Edits to a helical minibinder against Csd1

The starting design was a helical minibinder of 73 residues, modelled against the CRISPR-associated protein Csd1 from Eubacterium, possibly a single domain of it. It lay with its third and fourth helices across a largely helical face of the target, while its first helix reached a neighboring loop. All structures and binding effects described here were computed, not measured.

Target sequence: MGLNQETNNEAYVLGRIFSVIEDIQKTAKPKIVSNIADQCFSTACMKPLSVFPFIINQSSLWMREIGYKKPEKKEIYKEILINLYAKLTGGTELTYPKTLRIEEQGTFQFGYFHQKNEMAQYF

Starting binder: MTAIERFLADFERQAQRLGPEARRRVLEFVLEQRREGRELSKAELLRAVQAILREAPGDREAKDDFFDFFMFN

This is the structural model for those sequences.
């Protein structure tokens, strides 16, 4: 079995979403010294419920700034996020696990780096 | 609650800045889905509303603010 058998796995997709939000922050705040990965990657990986509601909420403010400066890039982020939301199937709302098991934390990290590499194709 | 019910619960408040045509098109679409008993996921609902707003007349900033609310909440 390949290591990527859980492409729609919740932890994998959350890692991908974290990477997108990090890129959104960098685009909105290009001079920032300490980004969300520096501040909360480990916590997001271990306790998604403690981090994701906050960074998702902050993303709306960052997307508004991007919309003024780089509206084409904002549209790309929208498309990426909607597609990732679709992979978190099973509900009408986004929900976040309180904690991730050690194996799932590794899966989160794979999702994060995979998405980071993919976004080079969009930009 | 379904994604449609959640969307409708906030719709009136969030649609205040939408022009009347954009508001009408979004609301009519969503109510038709509910009438037909369709269970759209959040992603499906966002995709459809995005397409409607792209074609509707009105202020881009108002449409973006409306969409972003549902995208991130």
């Amino acid at each position: 079995m390949g290591l990527n058998q859980e492409t729609n796995n919740e932890a994998y997709v959350l890692g991908r979403i974290f990477s997108v939000i990090e890129d959104i922050q960098k685009t909105a705040k290009p001079k920032i010294v300490s980004n969300i990965a520096d501040q909360c990657f480990s916590t997001a990986c271990m306790k998604p419920l403690s981090v994701f509601p906050f960074i998702i909420n902050q993303s709306s403010l960052w997307m508004r700034e991007i919309g003024y400066k780089k509206p084409e890039k904002k549209e790309i982020y929208k498309e990426i996020l909607i597609n990732l939301y679709a992979k978190l199937t099973g509900g009408t709302e986004l929900t976040y696990p309180k904690t991730l098991r050690i194996e799932e934390q590794g899966t989160f990290q794979f999702g994060y780096f995979h998405q980071k590499n993919e976004m080079a194709q969009y930009f | 609650m379904t994604a449609i019910e959640r969307f409708l619960a906030d719709f009136e408040r969030q649609a205040q800045r939408l022009g009347p045509e954009a508001r009408r098109r979004v609301l009519e679409f969503v109510l038709e889905q509910r009438r037909e008993g369709r269970e759209l996921s959040k992603a499906e609902l966002l995709r459809a509303v995005q397409a409607i707003l792209r074609e509707a007349p009105g202020d881009r900033e108002a449409k973006d603010d409306f969409f972003d609310f549902f995208m991130f909440n």

In binder helix 3, A43, L46 and R47 lay along the target helix bearing I82, Y85 and A86. In helix 4, F67 and M71 met that same target helix, and F72 sat between it and the one bearing I56 and M63. Salt bridges bordered these nonpolar contacts. Each mutant was compared with the parent, meaning the best design up to that point.

The first mutant carried I4F in helix 1, where the isoleucine had made no lasting contact with the target. The modelled interaction got stronger, and this mutant became the parent. F4 only grazed target T92, but binder A3 now met target E93, the backbone of binder L40 hydrogen-bonded to T92, and binder K42 lay against target Y85, which binder M71 no longer packed against. The larger ring may have helped indirectly, by changing how the binder settled against the target loop.

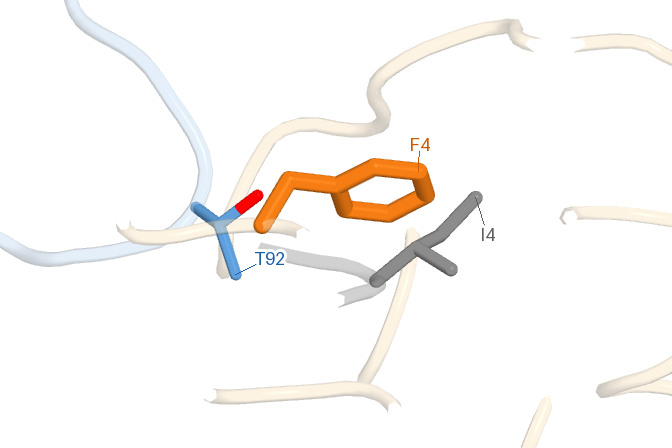
I4F near target T92, with the old binder laid onto the new pose, the old side chain gray, the new one orange and target residues blue. In every panel, a dashed line is a polar contact in that particular model; the text counts only contacts that most of the models share.

F67N changed a helix 4 phenylalanine that rested against target K78 and I82. The calculation strongly disfavored it. N67 had no persistent partner, binder M71 lost target L81, and the recently gained contacts of binder A3 and L40 disappeared. A short polar amide is probably a poor substitute for a ring covering an isoleucine and the hydrocarbon stem of a lysine.

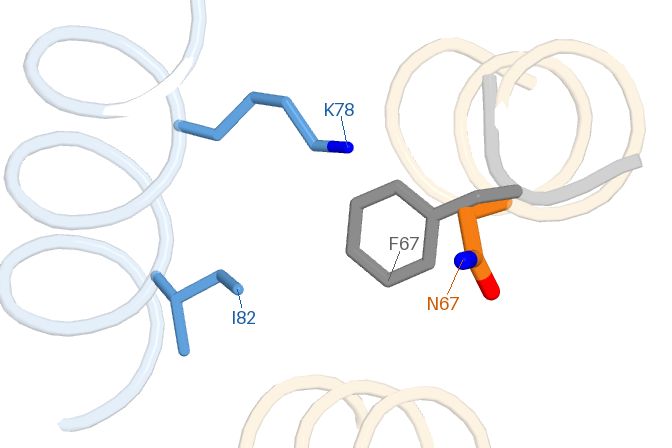
F67N with target K78 and I82.

In helix 3, A43V replaced an alanine lying against target Y85 and A86. The predicted effect was strongly negative. Valine kept both neighbors, and binder D64 gained a salt bridge to target K74, but the backbone hydrogen bonds from binder L40 and K42 to the target loop were lost, as was the contact of binder L46 with target I82. The extra bulk may have propped the helices apart.

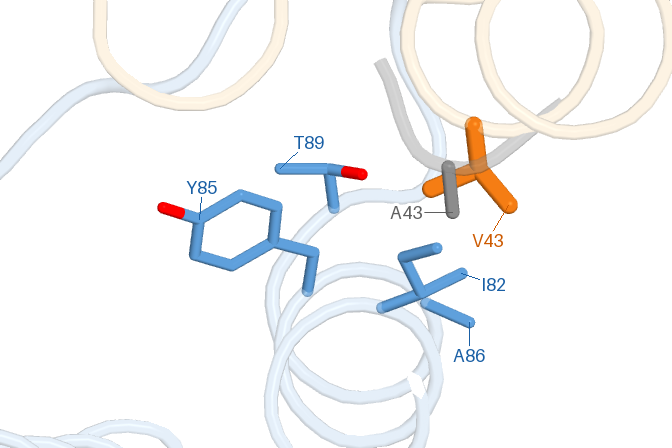
A43V with target I82, Y85, A86 and T89.

One turn along, L46V altered the leucine touching target I82 and Y85. The mutant was heavily disfavored by the calculation, which could not place it reliably, so its contacts are unknown. Valine is also nonpolar, but it is shorter and less suited to a helix, and it may have failed to fill the space between those target residues.

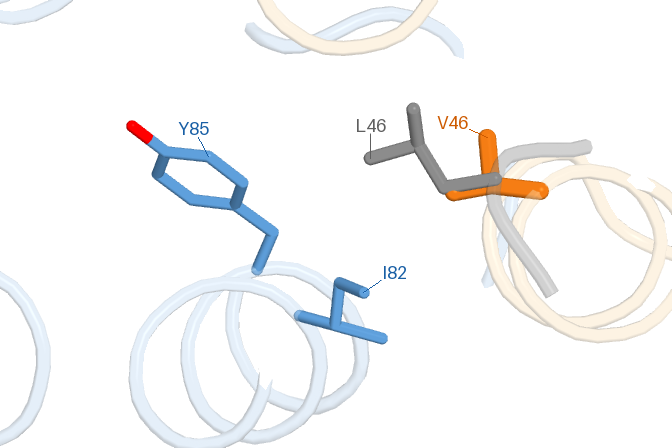
L46V with target I82 and Y85.

E61K reversed the charge of a helix 4 glutamate that hydrogen-bonded to target Y68. The modelled interaction was essentially unchanged, and the parent was retained. K61 just brushed Y68. That hydrogen bond apparently contributed little, as is common where water can readily supply another partner.

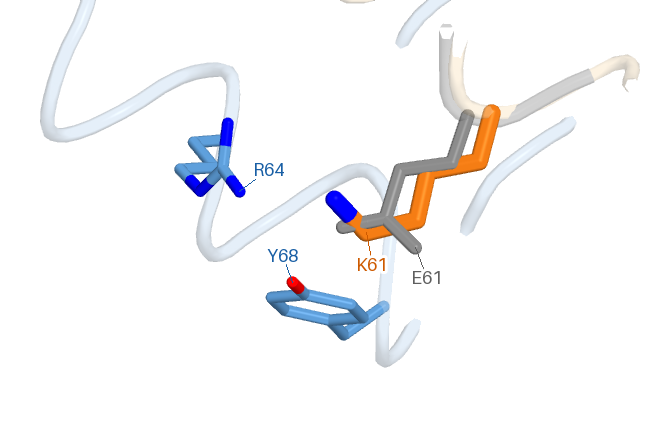
E61K with target R64 and Y68.

A43N returned to the binder alanine beside target Y85 and A86. The predicted effect was again very negative, this time with no dependable binding arrangement. Asparagine and valine differ in polarity but are both larger than alanine, so lack of room is the simplest explanation for the pair.

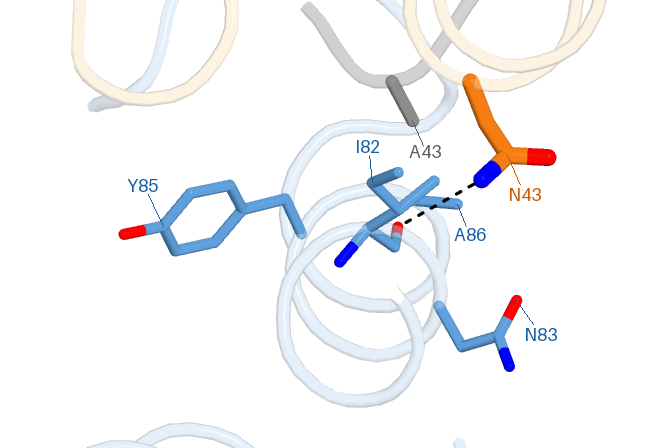
A43N with target I82, N83, Y85 and A86.

K42Y changed a helix 3 lysine that lay against target Y85 and L94 and formed a backbone-to-backbone hydrogen bond with target G91. The modelled interaction became much weaker. Y42 touched target T92 instead. Binder M1 gained a backbone hydrogen bond to T92, but binder A3, L40 and L46 lost their contacts with target E93, T92 and I82, respectively. A rigid ring probably could not follow the path of the slender, flexible lysine.

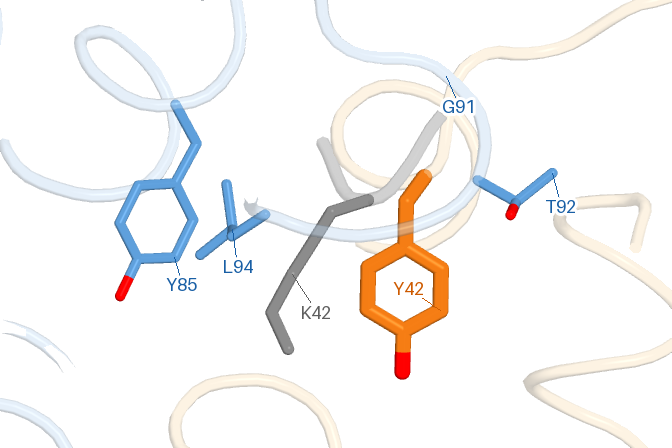
K42Y with target Y85, G91, T92 and L94.

Near the end of helix 4, F72I replaced a ring surrounded by target I56, S59, S60, M63 and L81. The calculation went strongly against this mutant and gave no trustworthy pose. Isoleucine preserves the nonpolar character, so the pocket seems to depend on the size and flat shape of phenylalanine as well.

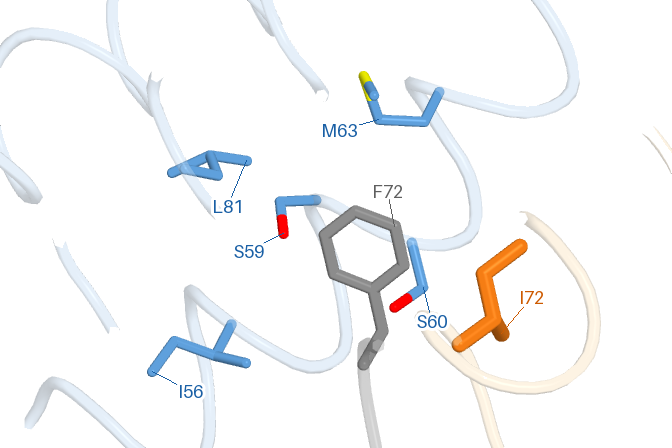
F72I with target I56, S59, S60, M63 and L81.

K42N put a short amide in place of the binder lysine that contacted target Y85, G91 and L94. Its predicted effect was large and negative. N42 made only glancing contact with target G91 and T92, and binder A3, L40 and L46 lost the same contacts as with tyrosine. With a bulky and a short replacement faring alike, the long, narrow stem of lysine looks important, although a role for its charge cannot be excluded.

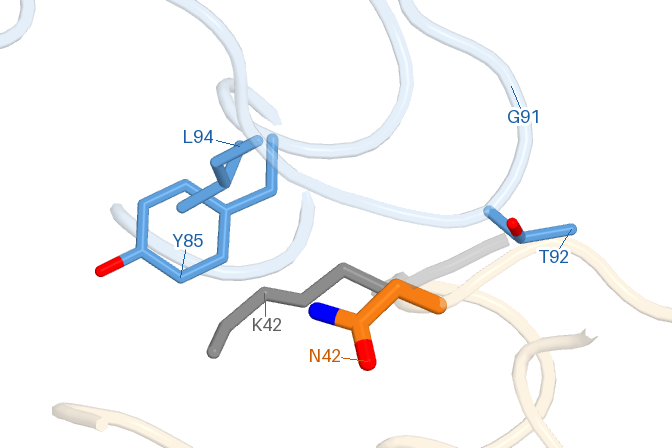
K42N with target Y85, G91, T92 and L94.

N73Q lengthened the binder's last residue, which sat just beyond helix 4 and hydrogen-bonded to target N57. The calculation favored the edit, and it joined I4F in the parent. Q73 gave up that hydrogen bond and lightly touched target I56 and L94. The extra methylene may have let it reach these nonpolar groups, but such faint contacts explain the gain only weakly.

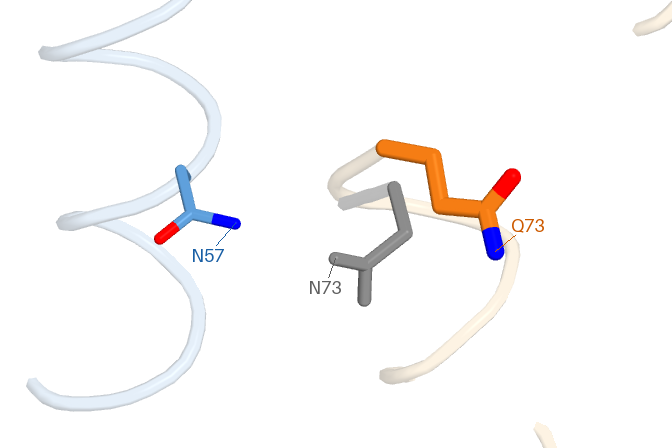
N73Q with target N57.

V49A trimmed a helix 3 valine that had no stable contact with the target. The predicted effect was positive, making I4F/V49A/N73Q the parent. A49 also stayed clear of the target, while binder A43 lost its contact with target Y85 and binder F67 its contact with target I82. The contacts do not explain the gain. Alanine suits helices better than valine does, so the benefit may lie within the binder.

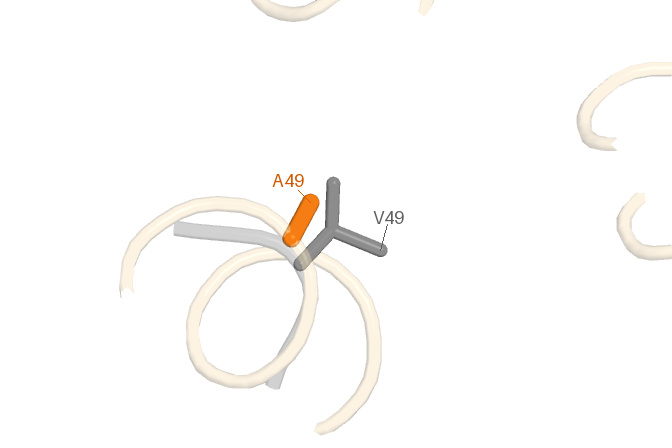
V49A, with no target residue close enough to be drawn.

F72Y added a hydroxyl to the binder ring held among target I56, S59, S60, M63 and L81. This mutant was strongly disfavored by the calculation, and its placement was too uncertain to interpret. The hydroxyl may have lacked room or a hydrogen-bonding partner. Together with the isoleucine result, this suggests a pocket closely matched to phenylalanine.

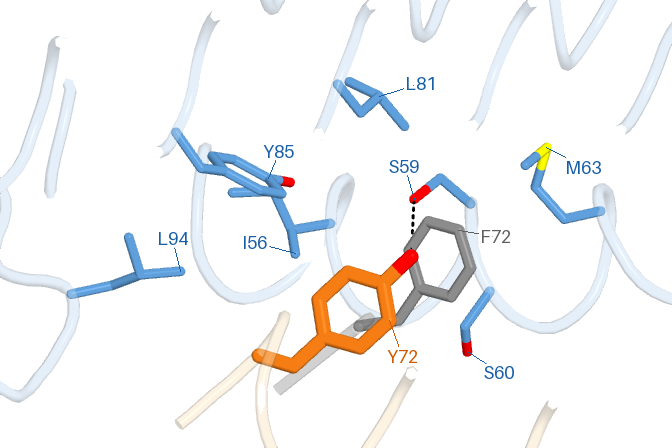
F72Y with target I56, S59, S60, M63, L81, Y85 and L94.

In helix 3, Q50F replaced a glutamine hydrogen-bonded to target E79. The predicted effect was sharply negative, and no convincing pose emerged. Phenylalanine cannot make that hydrogen bond, and it probably brought unwelcome nonpolar bulk to a charged stretch of the target.

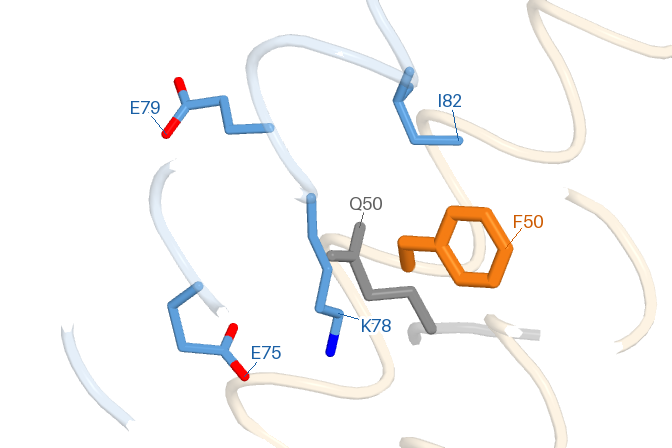
Q50F with target E75, K78, E79 and I82.

R60D reversed the charge of a helix 4 arginine with no regular target partner. The calculation found little difference, so the parent stayed as it was. D60 likewise made no lasting contact, which suggests that the charge here matters little to the interface.

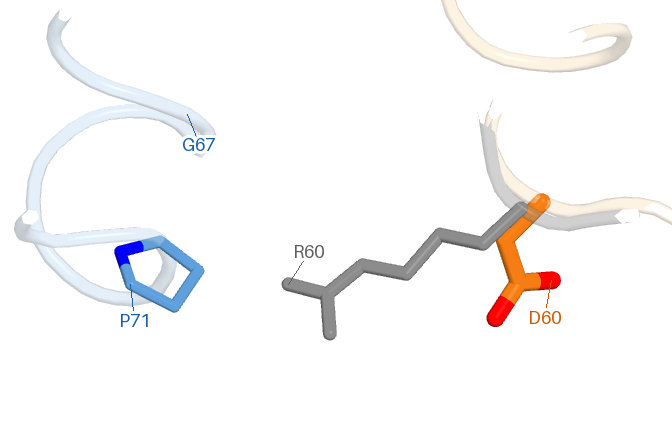
R60D with target G67 and P71.

D68S changed the helix 4 aspartate that formed a salt bridge with target K74. The modelled interaction weakened greatly. S68 found no consistent partner, and binder E61 lost its hydrogen bond to target Y68, although binder A3 gained a contact with target T92. Serine is both shorter and uncharged, so either difference could have been responsible.

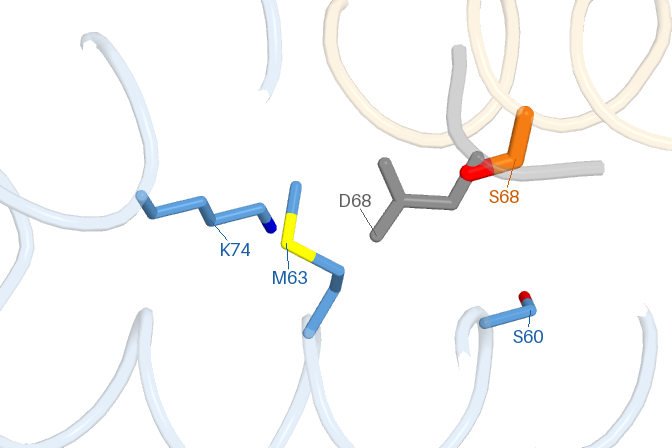
D68S with target S60, M63 and K74.

D68N replaced the same binder aspartate, the partner of target K74, with an amide of similar size. The calculation strongly disfavored this too. N68 only skimmed target S60 and K74, and binder E61 again lost its bond to target Y68. A new salt bridge from binder D64 to K74 did not compensate, nor did contacts of binder A43 with target Y85 and binder M71 with target I82. Since keeping the size was not enough, the negative charge at this position is probably what mattered.

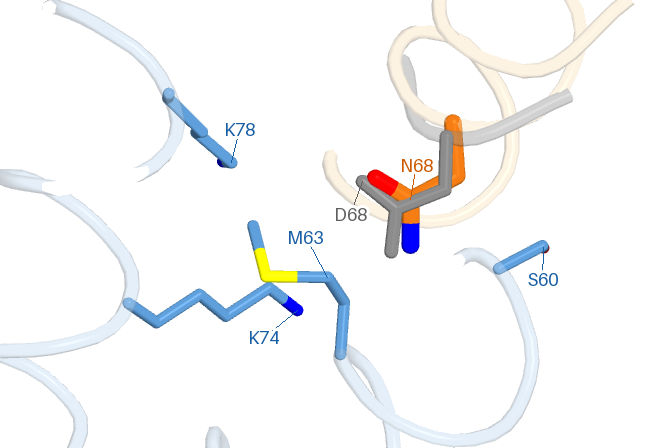
D68N with target S60, M63, K74 and K78.

The best design overall was I4F/V49A/N73Q. The calculation favored it far above the starting design and modelled its interface with confidence.

Final binder: MTAFERFLADFERQAQRLGPEARRRVLEFVLEQRREGRELSKAELLRAAQAILREAPGDREAKDDFFDFFMFQ

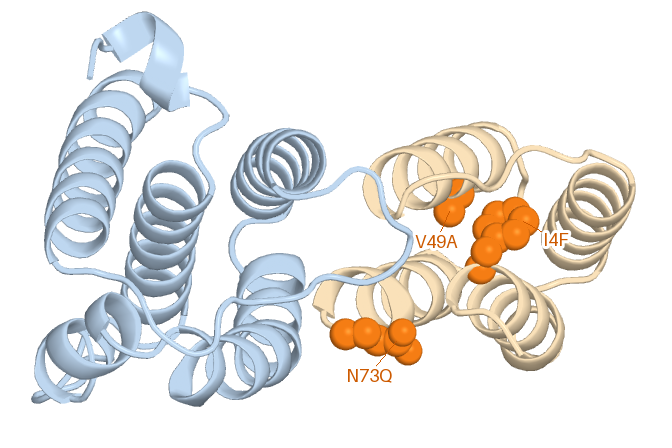
The whole final complex, with the target pale blue, the binder pale orange and the side chains that differ from the start as orange spheres.

For this target, the predictions favor a closely fitted nonpolar center. Binder position 72 wants phenylalanine in the pocket around target I56, M63 and L81, and position 67 a large nonpolar side chain against target K78. Position 46 wants leucine across target I82 and Y85, and position 43 needs to stay as small as alanine beside target A86. Lysine at binder position 42 suits the space by target Y85 and L94, with its backbone bonded to target G91.

Around that center, the predictions favor a negative charge at binder position 68 for target K74 and a polar hydrogen-bond donor at position 50 for target E79. Binder R6, R47, D65 and M71 also contacted the target in the final model, but were never varied. Binder positions 60 and 61 tolerated charge reversal, and the computed gains came from outside the center: phenylalanine at 4, alanine at 49 and glutamine at 73. The changes to avoid are added bulk at binder position 43, a shorter side chain at 46, a small polar one at 67, a ring at 50, loss of charge at 68, and replacement of K42 or F72, where even a single added hydroxyl on the phenylalanine was strongly disfavored.